This handout follows a nanobody, a small single-domain antibody, as substitutions are tried against 4a-hydroxytetrahydrobiopterin dehydratase from Methanomicrobiales. The enzyme helps regenerate the cofactor tetrahydrobiopterin. Every structure and every verdict here comes from computation, not the bench, and any of them could be mistaken.

Target sequence: MECTPDQEGLAPLTRREIADLKSQVPDWRIEEGRLIRRFETAHFMDSIALVTEIARIAKEQEHYPDIRITEYRHVDVIWYSYRYGGITQNDLIMAAKVSAFAQSRSL

Starting nanobody: QVQLVESGGGLVQPGGRLRLSCAASGFRLTFDLMQWYRQSPGTERELVAAISSSGRTIDYGDSVKGRFTISRDNAKTTVYLEMNSLKPEDTATYYCSAKFLIKEYWGRGTQVTVSS

Co-folded model of the target and the binder:
């Protein structure tokens, strides 16, 4: 899976498109027009390590999430395409890549 | 609703060339992978070539490497296969496939026959 470059006709997904495609990323929820997944870790340094691995995935595709660490152990990974003002196919692609990574690490 | 339609197949002499096209309709997004497969009667379907959405990752089957070139036009939602130096063993039905996330779509195929 690879993200599509910006000049290739990217646009926000419609509500119908999101509903149809959401089942392919079942661990992610839609909240305030963003695609979000919360991870739980045991220690703060585990949260940092998780963020670092997600950053590597994002750098490879040059498409970046918002990331929040709260209460030292809650890691929210948030996909949203600010350039387009919505969730695009690239946000879904990145969510799927993070899901595959999480599955490979039994997260 | 999603349809992939291959074209450009036909009969050609050994050493000849063909260009296959596969156009998708009913899909507004960009497929993250588009591929060509082929199958001869009595054999398993085999990968010929694959190309990512950006065009940065390309794979070829060993038997066609150096002779075939895959490309895509995302604006037209179309994938191409340039086939050069064709051999009788390239005779097969060529299928287009496209993938988005875990879902995969297939065309009905186009026949390529390499014969004297």
């Amino acid at each position: 899976m690879e993200c599509t470059p910006d000049q290739e006709g990217l646009a926000p997904l419609t509500r119908r498109e999101i509903a149809d495609l959401k089942s392919q990323v079942p661990d992610w929820r839609i909240e305030e027009g963003r695609l979000i997944r919360r991870f739980e870790t045991a220690h703060f340094m585990d949260s940092i390590a998780l963020v670092t691995e997600i950053a590597r995935i994002a750098k490879e595709q040059e498409h970046y999430p918002d990331i929040r660490i709260t209460e030292y152990r809650h890691v929210d990974v948030i996909w949203y395409s600010y350039r387009y003002g919505g969730i695009t196919q690239n946000d879904l692609i990145m969510a799927a890549k993070v899901s595959a990574f999480a599955q490979s690490r039994s997260l | 609703q999603v349809q992939l339609v291959e074209s450009g197949g036909g009969l050609v002499q050994p050493g000849g060339r063909l260009r296959l096209s596969c156009a998708a309709s009913g899909f507004r997004l960009t497929f993250d992978l588009m591929q060509w497969y082929r199958q001869s009667p009595g054999t398993e379907r085999e990968l010929v070539a694959a190309i990512s959405s950006s065009g940065r990752t390309i794979d070829y089957g060993d038997s066609v490497k150096g002779r075939f070139t895959i490309s895509r036009d995302n604006a037209k939602t179309t994938v191409y296969l340039e086939m050069n130096s064709l051999k009788p063993e390239d005779t097969a039905t060529y299928y287009c496939s496209a993938k988005f996330l875990i879902k995969e779509y297939w065309g009905r195929g186009t026949q390529v026959t390499v014969s004297s």

Residues are numbered sequentially along each chain. The nanobody would be expected to reach its target through three loops: CDR1 (around residues 27–33), CDR2 (around 51–57) and CDR3 (around 98–104). How the starting design sits is unclear, because the model gives no placement worth trusting. Its contacts are therefore unknown. Each variant is compared with the working design, the best so far, which at first is this one.

## S52→M

S52 is a small polar residue in CDR2, and its contacts are unknown. I'd welcome your opinion on whether S52→M pushes the affinity of the binder up or down.

Down, by prediction. Methionine is longer and greasier than serine, but the variant has no reliable placement either, so the contacts can't explain the drop. S52 stays.

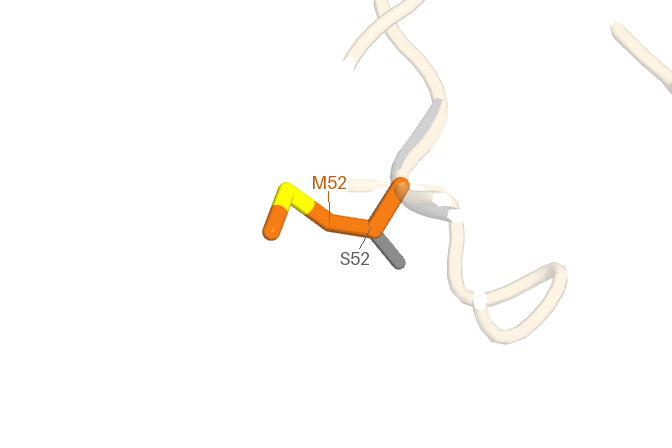
S52→M, with the old side chain in gray and the new one in orange; target residues would be blue, but none lies close enough to be drawn. Only one of the repeated predictions is pictured each time, with dashes for its possible hydrogen bonds; a bond that most other predictions lack is treated as absent in the text.

## R28→Q

R28 is a positively charged residue in CDR1, again with no dependable contacts to report. I wonder if you could help me understand the effect of R28→Q on how well the binder recognises the target.

Predicted recognition suffers. Glutamine stays polar but gives up the positive charge, which may matter. With no trustworthy pose before or after, that is only a guess. R28 stays.

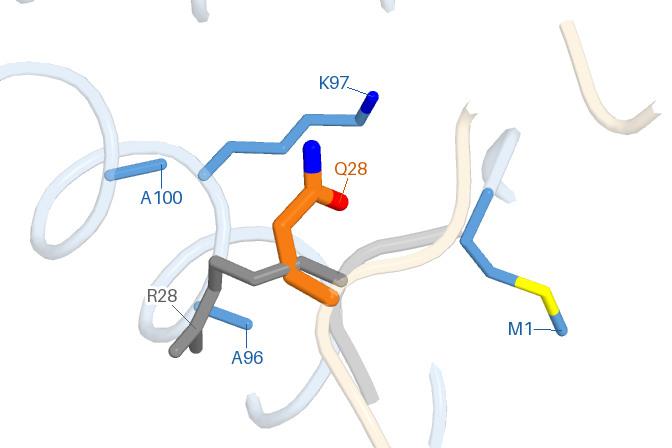
R28→Q, with the old binder laid onto the new pose, near M1, A96, K97 and A100 of the target.

## R28→V with D32→V

Both positions are in CDR1, and both trade a charged side chain for a small greasy one. Their starting contacts are unknown. Could you possibly give me your verdict on the pair: a help, a hindrance, or neither for binding the target?

A hindrance, the model expects. Two charges vanish together, so neither loss can be singled out, and no reliable contacts emerge to help. The working design is still the starting one.

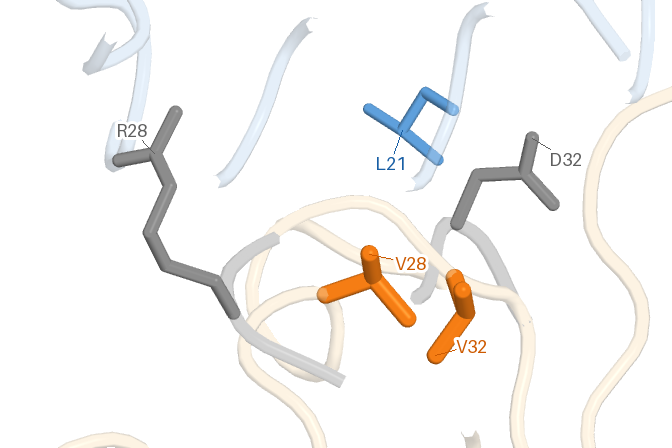
R28→V and D32→V, with the old binder laid onto the new pose, near L21 of the target.

## S52→N with F100→N

This variant puts asparagine in CDR2 at S52 and in CDR3 at F100, where it replaces a large aromatic ring. Neither old residue has a dependable contact. Is the variant worth synthesizing if my goal is a stronger predicted affinity?

No, the model predicts weaker binding. Losing the ring could be costly if F100 sits against a greasy patch, but the pose is too uncertain to show that, and the two changes can't be separated. Neither is kept.

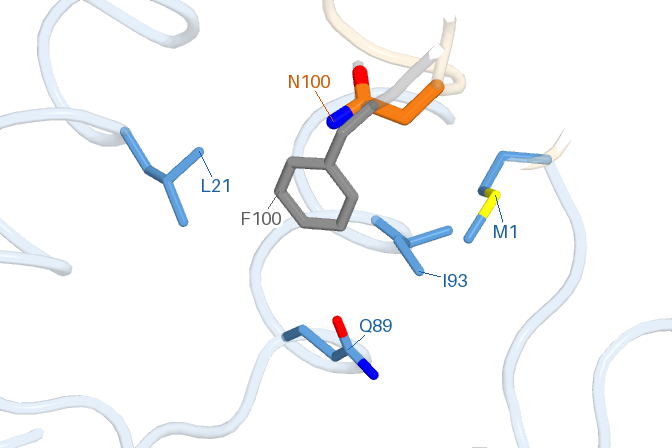
F100→N, near M1, L21, Q89 and I93 of the target.

## G55→R

G55 is in CDR2 and has no side chain beyond a hydrogen. Its surroundings are unresolved. Is binding to the target enhanced by the G55→R variant?

Yes, enhanced, according to the prediction. R55 now forms a salt bridge with the target's E8. The likely reason is simple: a positive charge meets a negative one where there was no side chain before. R55 joins the working design.

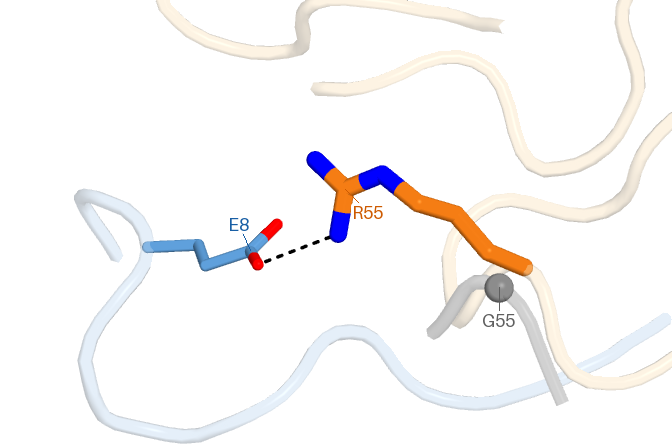
G55→R, beside E8 of the target.

## T30→L with K103→T

In the working design, T30 in CDR1 rests against the target's T4, and its backbone hydrogen-bonds to Q89. K103 in CDR3 uses its backbone to hydrogen-bond to Q24. True or false: compared with the working design, T30→L with K103→T changes binding to the target very little.

False; predicted binding deteriorates. The new residues have no reliable contacts, so the model doesn't say which change does the harm. Both old residues stay.

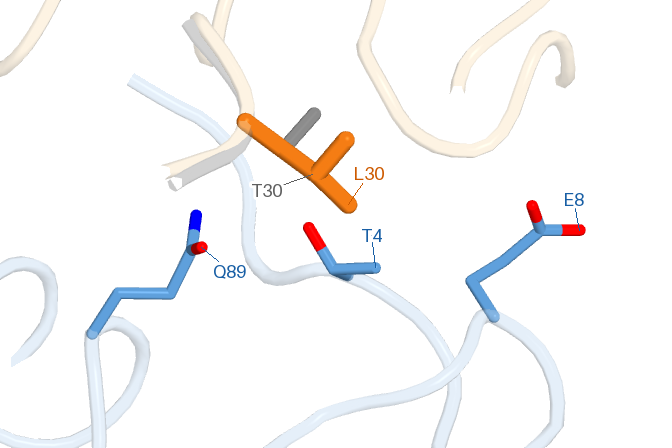
T30→L, near T4, E8 and Q89 of the target.

## R55→L with R56→W

R55 holds its salt bridge to E8. Its CDR2 neighbour R56 only grazes E2, E60 and Q61. I'd welcome your opinion on whether replacing both arginines, with leucine and tryptophan, pushes the affinity up or down.

Down, and by a large margin in the prediction. Neither new side chain is placed with confidence. Uncharged leucine cannot pair with E8, which probably contributes, though R56→W may share the blame. Both arginines remain.

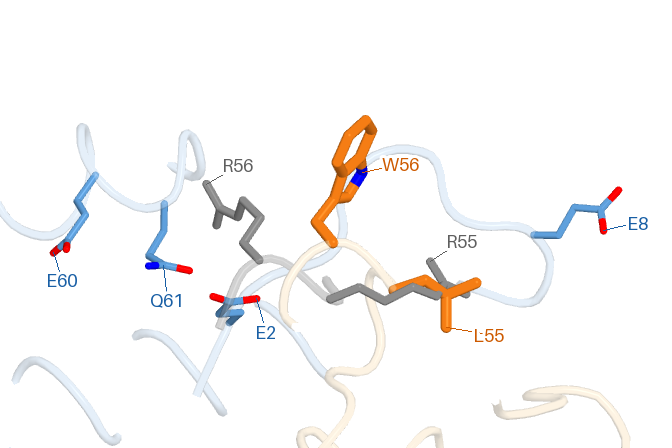
R55→L and R56→W, near E2, E8, E60 and Q61 of the target.

## L29→N

L29 in CDR1 nestles against the target's L13 and Q89. I wonder if you could help me understand the effect of L29→N on how well the binder recognises the target.

Recognition suffers, the model predicts. Asparagine has no dependable contacts here. A polar side chain is probably a poorer partner for L13 than a greasy one. L29 stays.

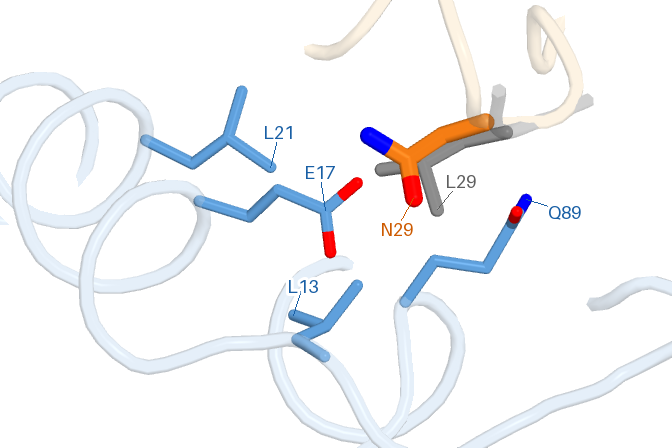
L29→N, near L13, E17, L21 and Q89 of the target.

## L29→D with D32→G

L29 again starts against L13 and Q89, while D32, also in CDR1, lies against M1 and I93. Could you possibly give me your verdict on L29→D with D32→G: a help, a hindrance, or neither?

A hindrance, and a large one by prediction. Reliable contacts disappear at both positions. A charged aspartate is likely to suit L13 badly, and glycine has no side chain to offer M1 or I93, but the pair can't be untangled. Neither is adopted.

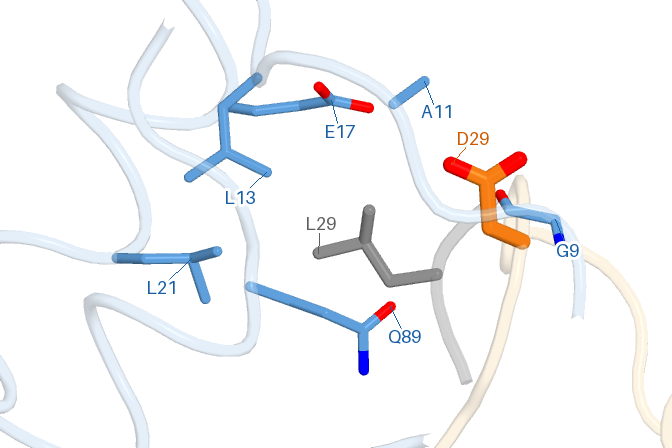
L29→D, with the variant laid onto the earlier design's pose, near G9, A11, L13, E17, L21 and Q89 of the target.

## T30→H

T30 comes up again, this time alone. It touches T4 and has its backbone hydrogen bond to Q89. Is the T30→H variant worth synthesizing if my goal is a stronger predicted affinity?

Yes, likely worth it: the predicted gain is large. H30 keeps the backbone bond and the contact with T4, and now also lies against Q89. Its side chain hydrogen-bonds to the backbone of E8 and G9. Nearby, S53 exchanges a hydrogen bond to E2's backbone for contact with T4, and S52 loses its contact with E2. Histidine's larger, polar ring probably explains the extra reach. H30 joins R55 in the working design.

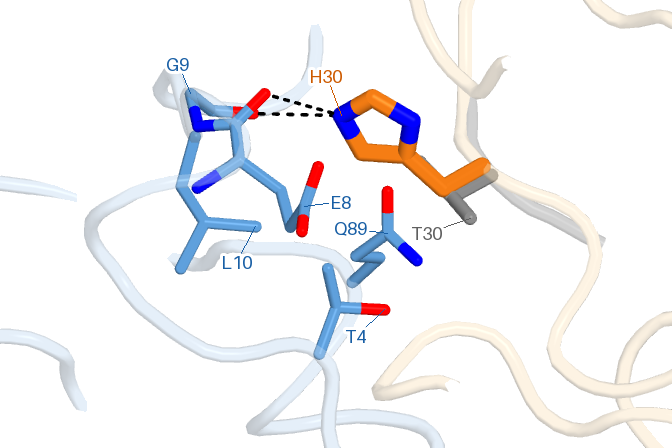
T30→H, near T4, E8, G9, L10 and Q89 of the target.

## R28→H

R28 now has a clear role: a salt bridge with the target's E17, plus a side-chain hydrogen bond to the backbone of P12. Is binding to the target enhanced by the R28→H variant?

No, greatly diminished in the prediction. H28 has no reliable contacts. Histidine is shorter than arginine and often uncharged, so it is probably a weaker partner for E17. R28 stays.

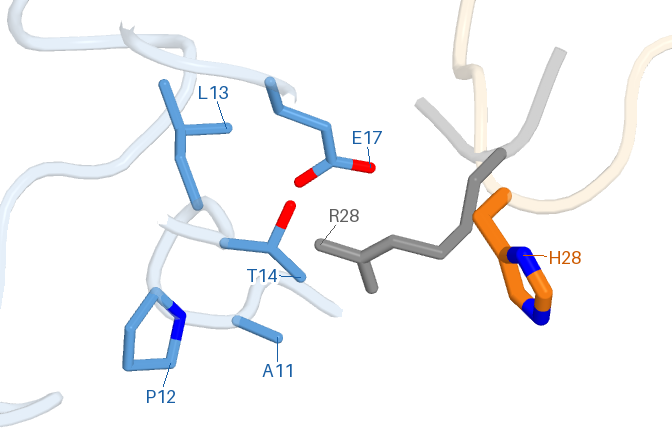
R28→H, with the variant laid onto the earlier design's pose, near A11, P12, L13, T14 and E17 of the target.

## T57→H

T57, at the far end of CDR2, hydrogen-bonds to the target's E2. True or false: compared with the working design, T57→H changes binding to the target very little.

True, as far as the model can tell. H57 keeps the hydrogen bond and adds some contact with E2, while N74 in the framework now touches E8. The extra contact apparently buys little, perhaps because the main interaction was already in place. T57 is retained.

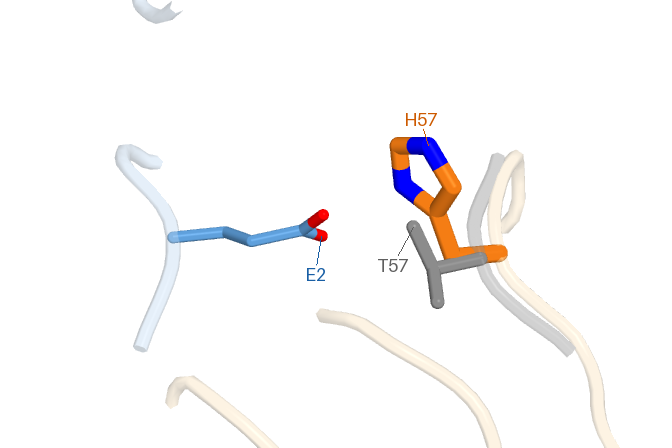
T57→H, beside E2 of the target.

## R55→N

R55 still forms its salt bridge with E8. I'd welcome your opinion on whether R55→N, on its own this time, pushes the affinity of the binder up or down.

Down, with a large predicted loss. Asparagine is polar but uncharged, so it can't replace the salt bridge, and no dependable contact takes its place. This variant tests position 55 alone, and the result fits a need for positive charge opposite E8. R55 stays.

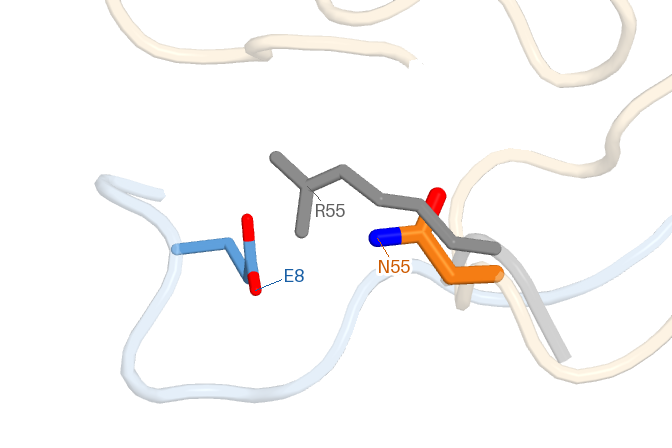
R55→N, beside E8 of the target.

## R28→L

R28 is still bound to E17 and to the backbone of P12. I wonder if you could help me understand the effect of R28→L on how well the binder recognises the target.

Recognition suffers badly in the prediction. Leucine can form neither the salt bridge nor the hydrogen bond, and it has no reliable contacts of its own. R28 stays.

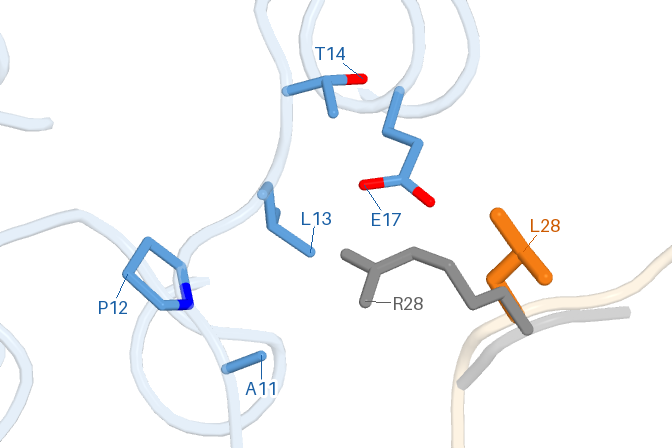
R28→L, near A11, P12, L13, T14 and E17 of the target.

## R28→Y

The same two interactions, with E17 and P12's backbone, are at stake. Could you possibly give me your verdict on R28→Y: a help, a hindrance, or neither for binding the target?

A hindrance, and again a large one by prediction. Tyrosine is big and can hydrogen-bond, but it lacks the positive charge that E17 seems to favor. Its own contacts are unresolved. R28 stays.

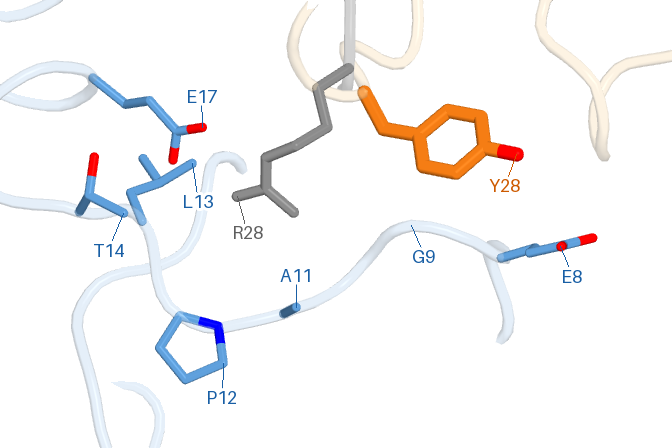
R28→Y, near E8, G9, A11, P12, L13, T14 and E17 of the target.

## F100→S

F100 in CDR3 lies against L21, Q89 and I93, all on the target's helices. Is the F100→S variant worth synthesizing if my goal is a stronger predicted affinity?

No, the model predicts far weaker binding. Serine is small and polar, so it likely can't fill the space of an aromatic ring beside L21 and I93, and no reliable contacts are found for it. F100 stays.

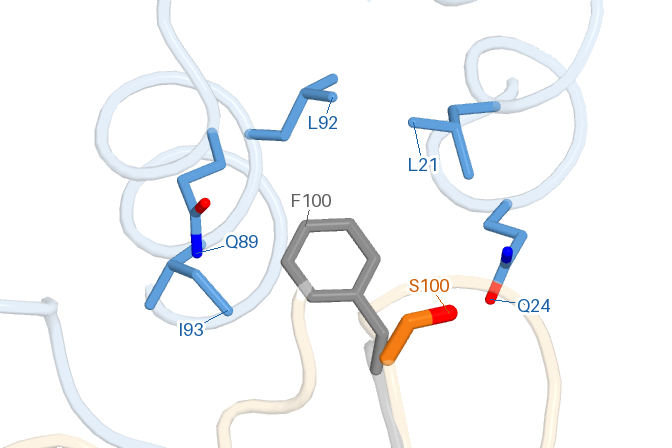
F100→S, with the variant laid onto the earlier design's pose, near L21, Q24, Q89, L92 and I93 of the target.

## L101→I with I102→Q

L101 in CDR3 touches Q24, L92 and I93. Next to it, I102 touches Q24 and hydrogen-bonds to it through its backbone. Is binding to the target enhanced by making both substitutions?

Yes, enhanced, the model predicts. I101 now meets M1, Q24, L92 and A96, giving up I93. Q102 keeps the backbone bond but not the side-chain contact, and F100 gains a backbone hydrogen bond to Q24. The wider greasy contact at 101 may help, but the two changes came together and share the credit. Both join H30 and R55 in the working design.

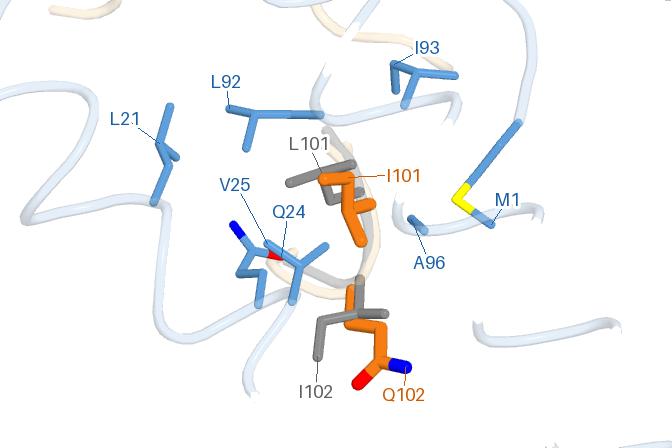
L101→I and I102→Q, near M1, L21, Q24, V25, L92, I93 and A96 of the target.

## R28→I

R28 keeps its salt bridge with E17 and its hydrogen bond to P12's backbone. True or false: compared with the working design, R28→I changes binding to the target very little.

False; predicted binding deteriorates sharply. I28 only brushes Q89, and the whole pose shifts. F27 moves against E17 and L21, and L29 trades L13 for L21. D32 loses I93, and S52 loses a hydrogen bond to E2. Without arginine's charge, the binder probably loses an anchor at E17. R28 stays.

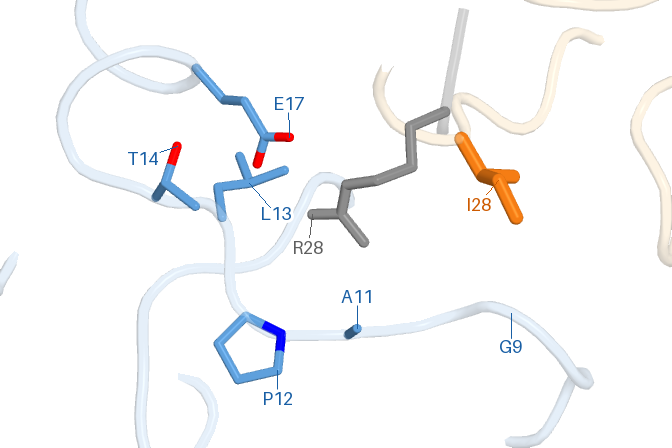
R28→I, near G9, A11, P12, L13, T14 and E17 of the target.

## S54→F with I101→L

S54 in CDR2 hydrogen-bonds to E2 and touches P5, while I101 sits against M1, Q24, L92 and A96. I'd welcome your opinion on whether S54→F with I101→L pushes the affinity up or down.

Down, by a large predicted margin. F54 does gain contact with T4 and E8 while keeping P5, but the hydrogen bond to E2 is gone. L101 reaches M1, Q24 and I93, no longer L92 or A96. Elsewhere, S52 loses its hydrogen bond to E2, S53 its bond to T4, and D32 its contact with I93. The added greasy surface probably doesn't repay the lost polar contacts, though the two changes can't be separated. Neither is kept.

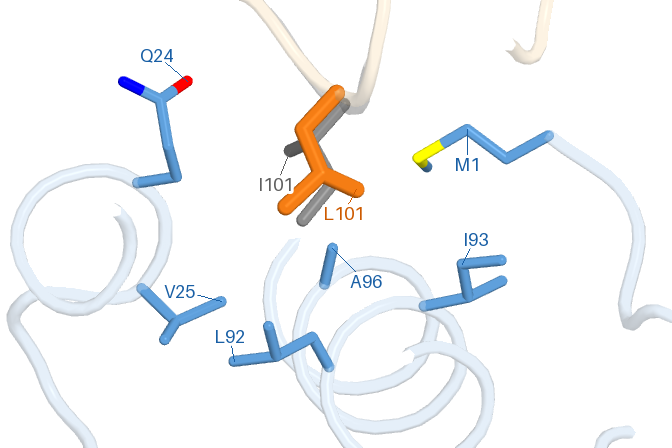
I101→L, near M1, Q24, V25, L92, I93 and A96 of the target.

## What this target wants from a binder

The best design overall carries T30→H, G55→R, L101→I and I102→Q. Its predicted binding is far stronger than the starting design's, with moderate confidence in its interface.

Final nanobody: QVQLVESGGGLVQPGGRLRLSCAASGFRLHFDLMQWYRQSPGTERELVAAISSSRRTIDYGDSVKGRFTISRDNAKTTVYLEMNSLKPEDTATYYCSAKFIQKEYWGRGTQVTVSS

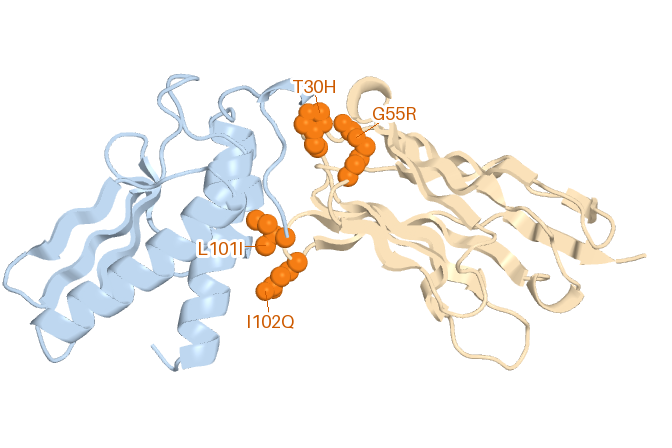
The whole final complex, with the target in pale blue, the binder in pale orange, and the side chains that differ from the start as orange spheres.

The predictions favor positive charge opposite the target's glutamates. Arginine at 28 pairs with E17, and every variant that replaces it, with a polar, aromatic or greasy residue, has weaker predicted binding. Arginine at 55 pairs with E8, and uncharged asparagine is a poor substitute.

Between them, position 30 favors histidine, which can touch T4 and Q89 and hydrogen-bond to the backbone of E8 and G9. Position 29 favors greasy leucine beside L13; asparagine there is predicted to weaken binding.

CDR3 faces a greasier surface. F100 favors its aromatic ring against L21, Q89, L92 and I93, and serine looks like a poor trade. Isoleucine at 101 looks favorable beside M1, L92 and A96, but it was only ever changed along with another residue, so that lesson is tentative.

Around E2 and T4, the small polar residues S52, S53, S54 and T57 supply hydrogen bonds. The predictions advise against methionine at 52 and, less certainly, phenylalanine at 54, while histidine at 57 makes little difference. Above all, they favor keeping the charged pairs intact and not trading them for greasy bulk.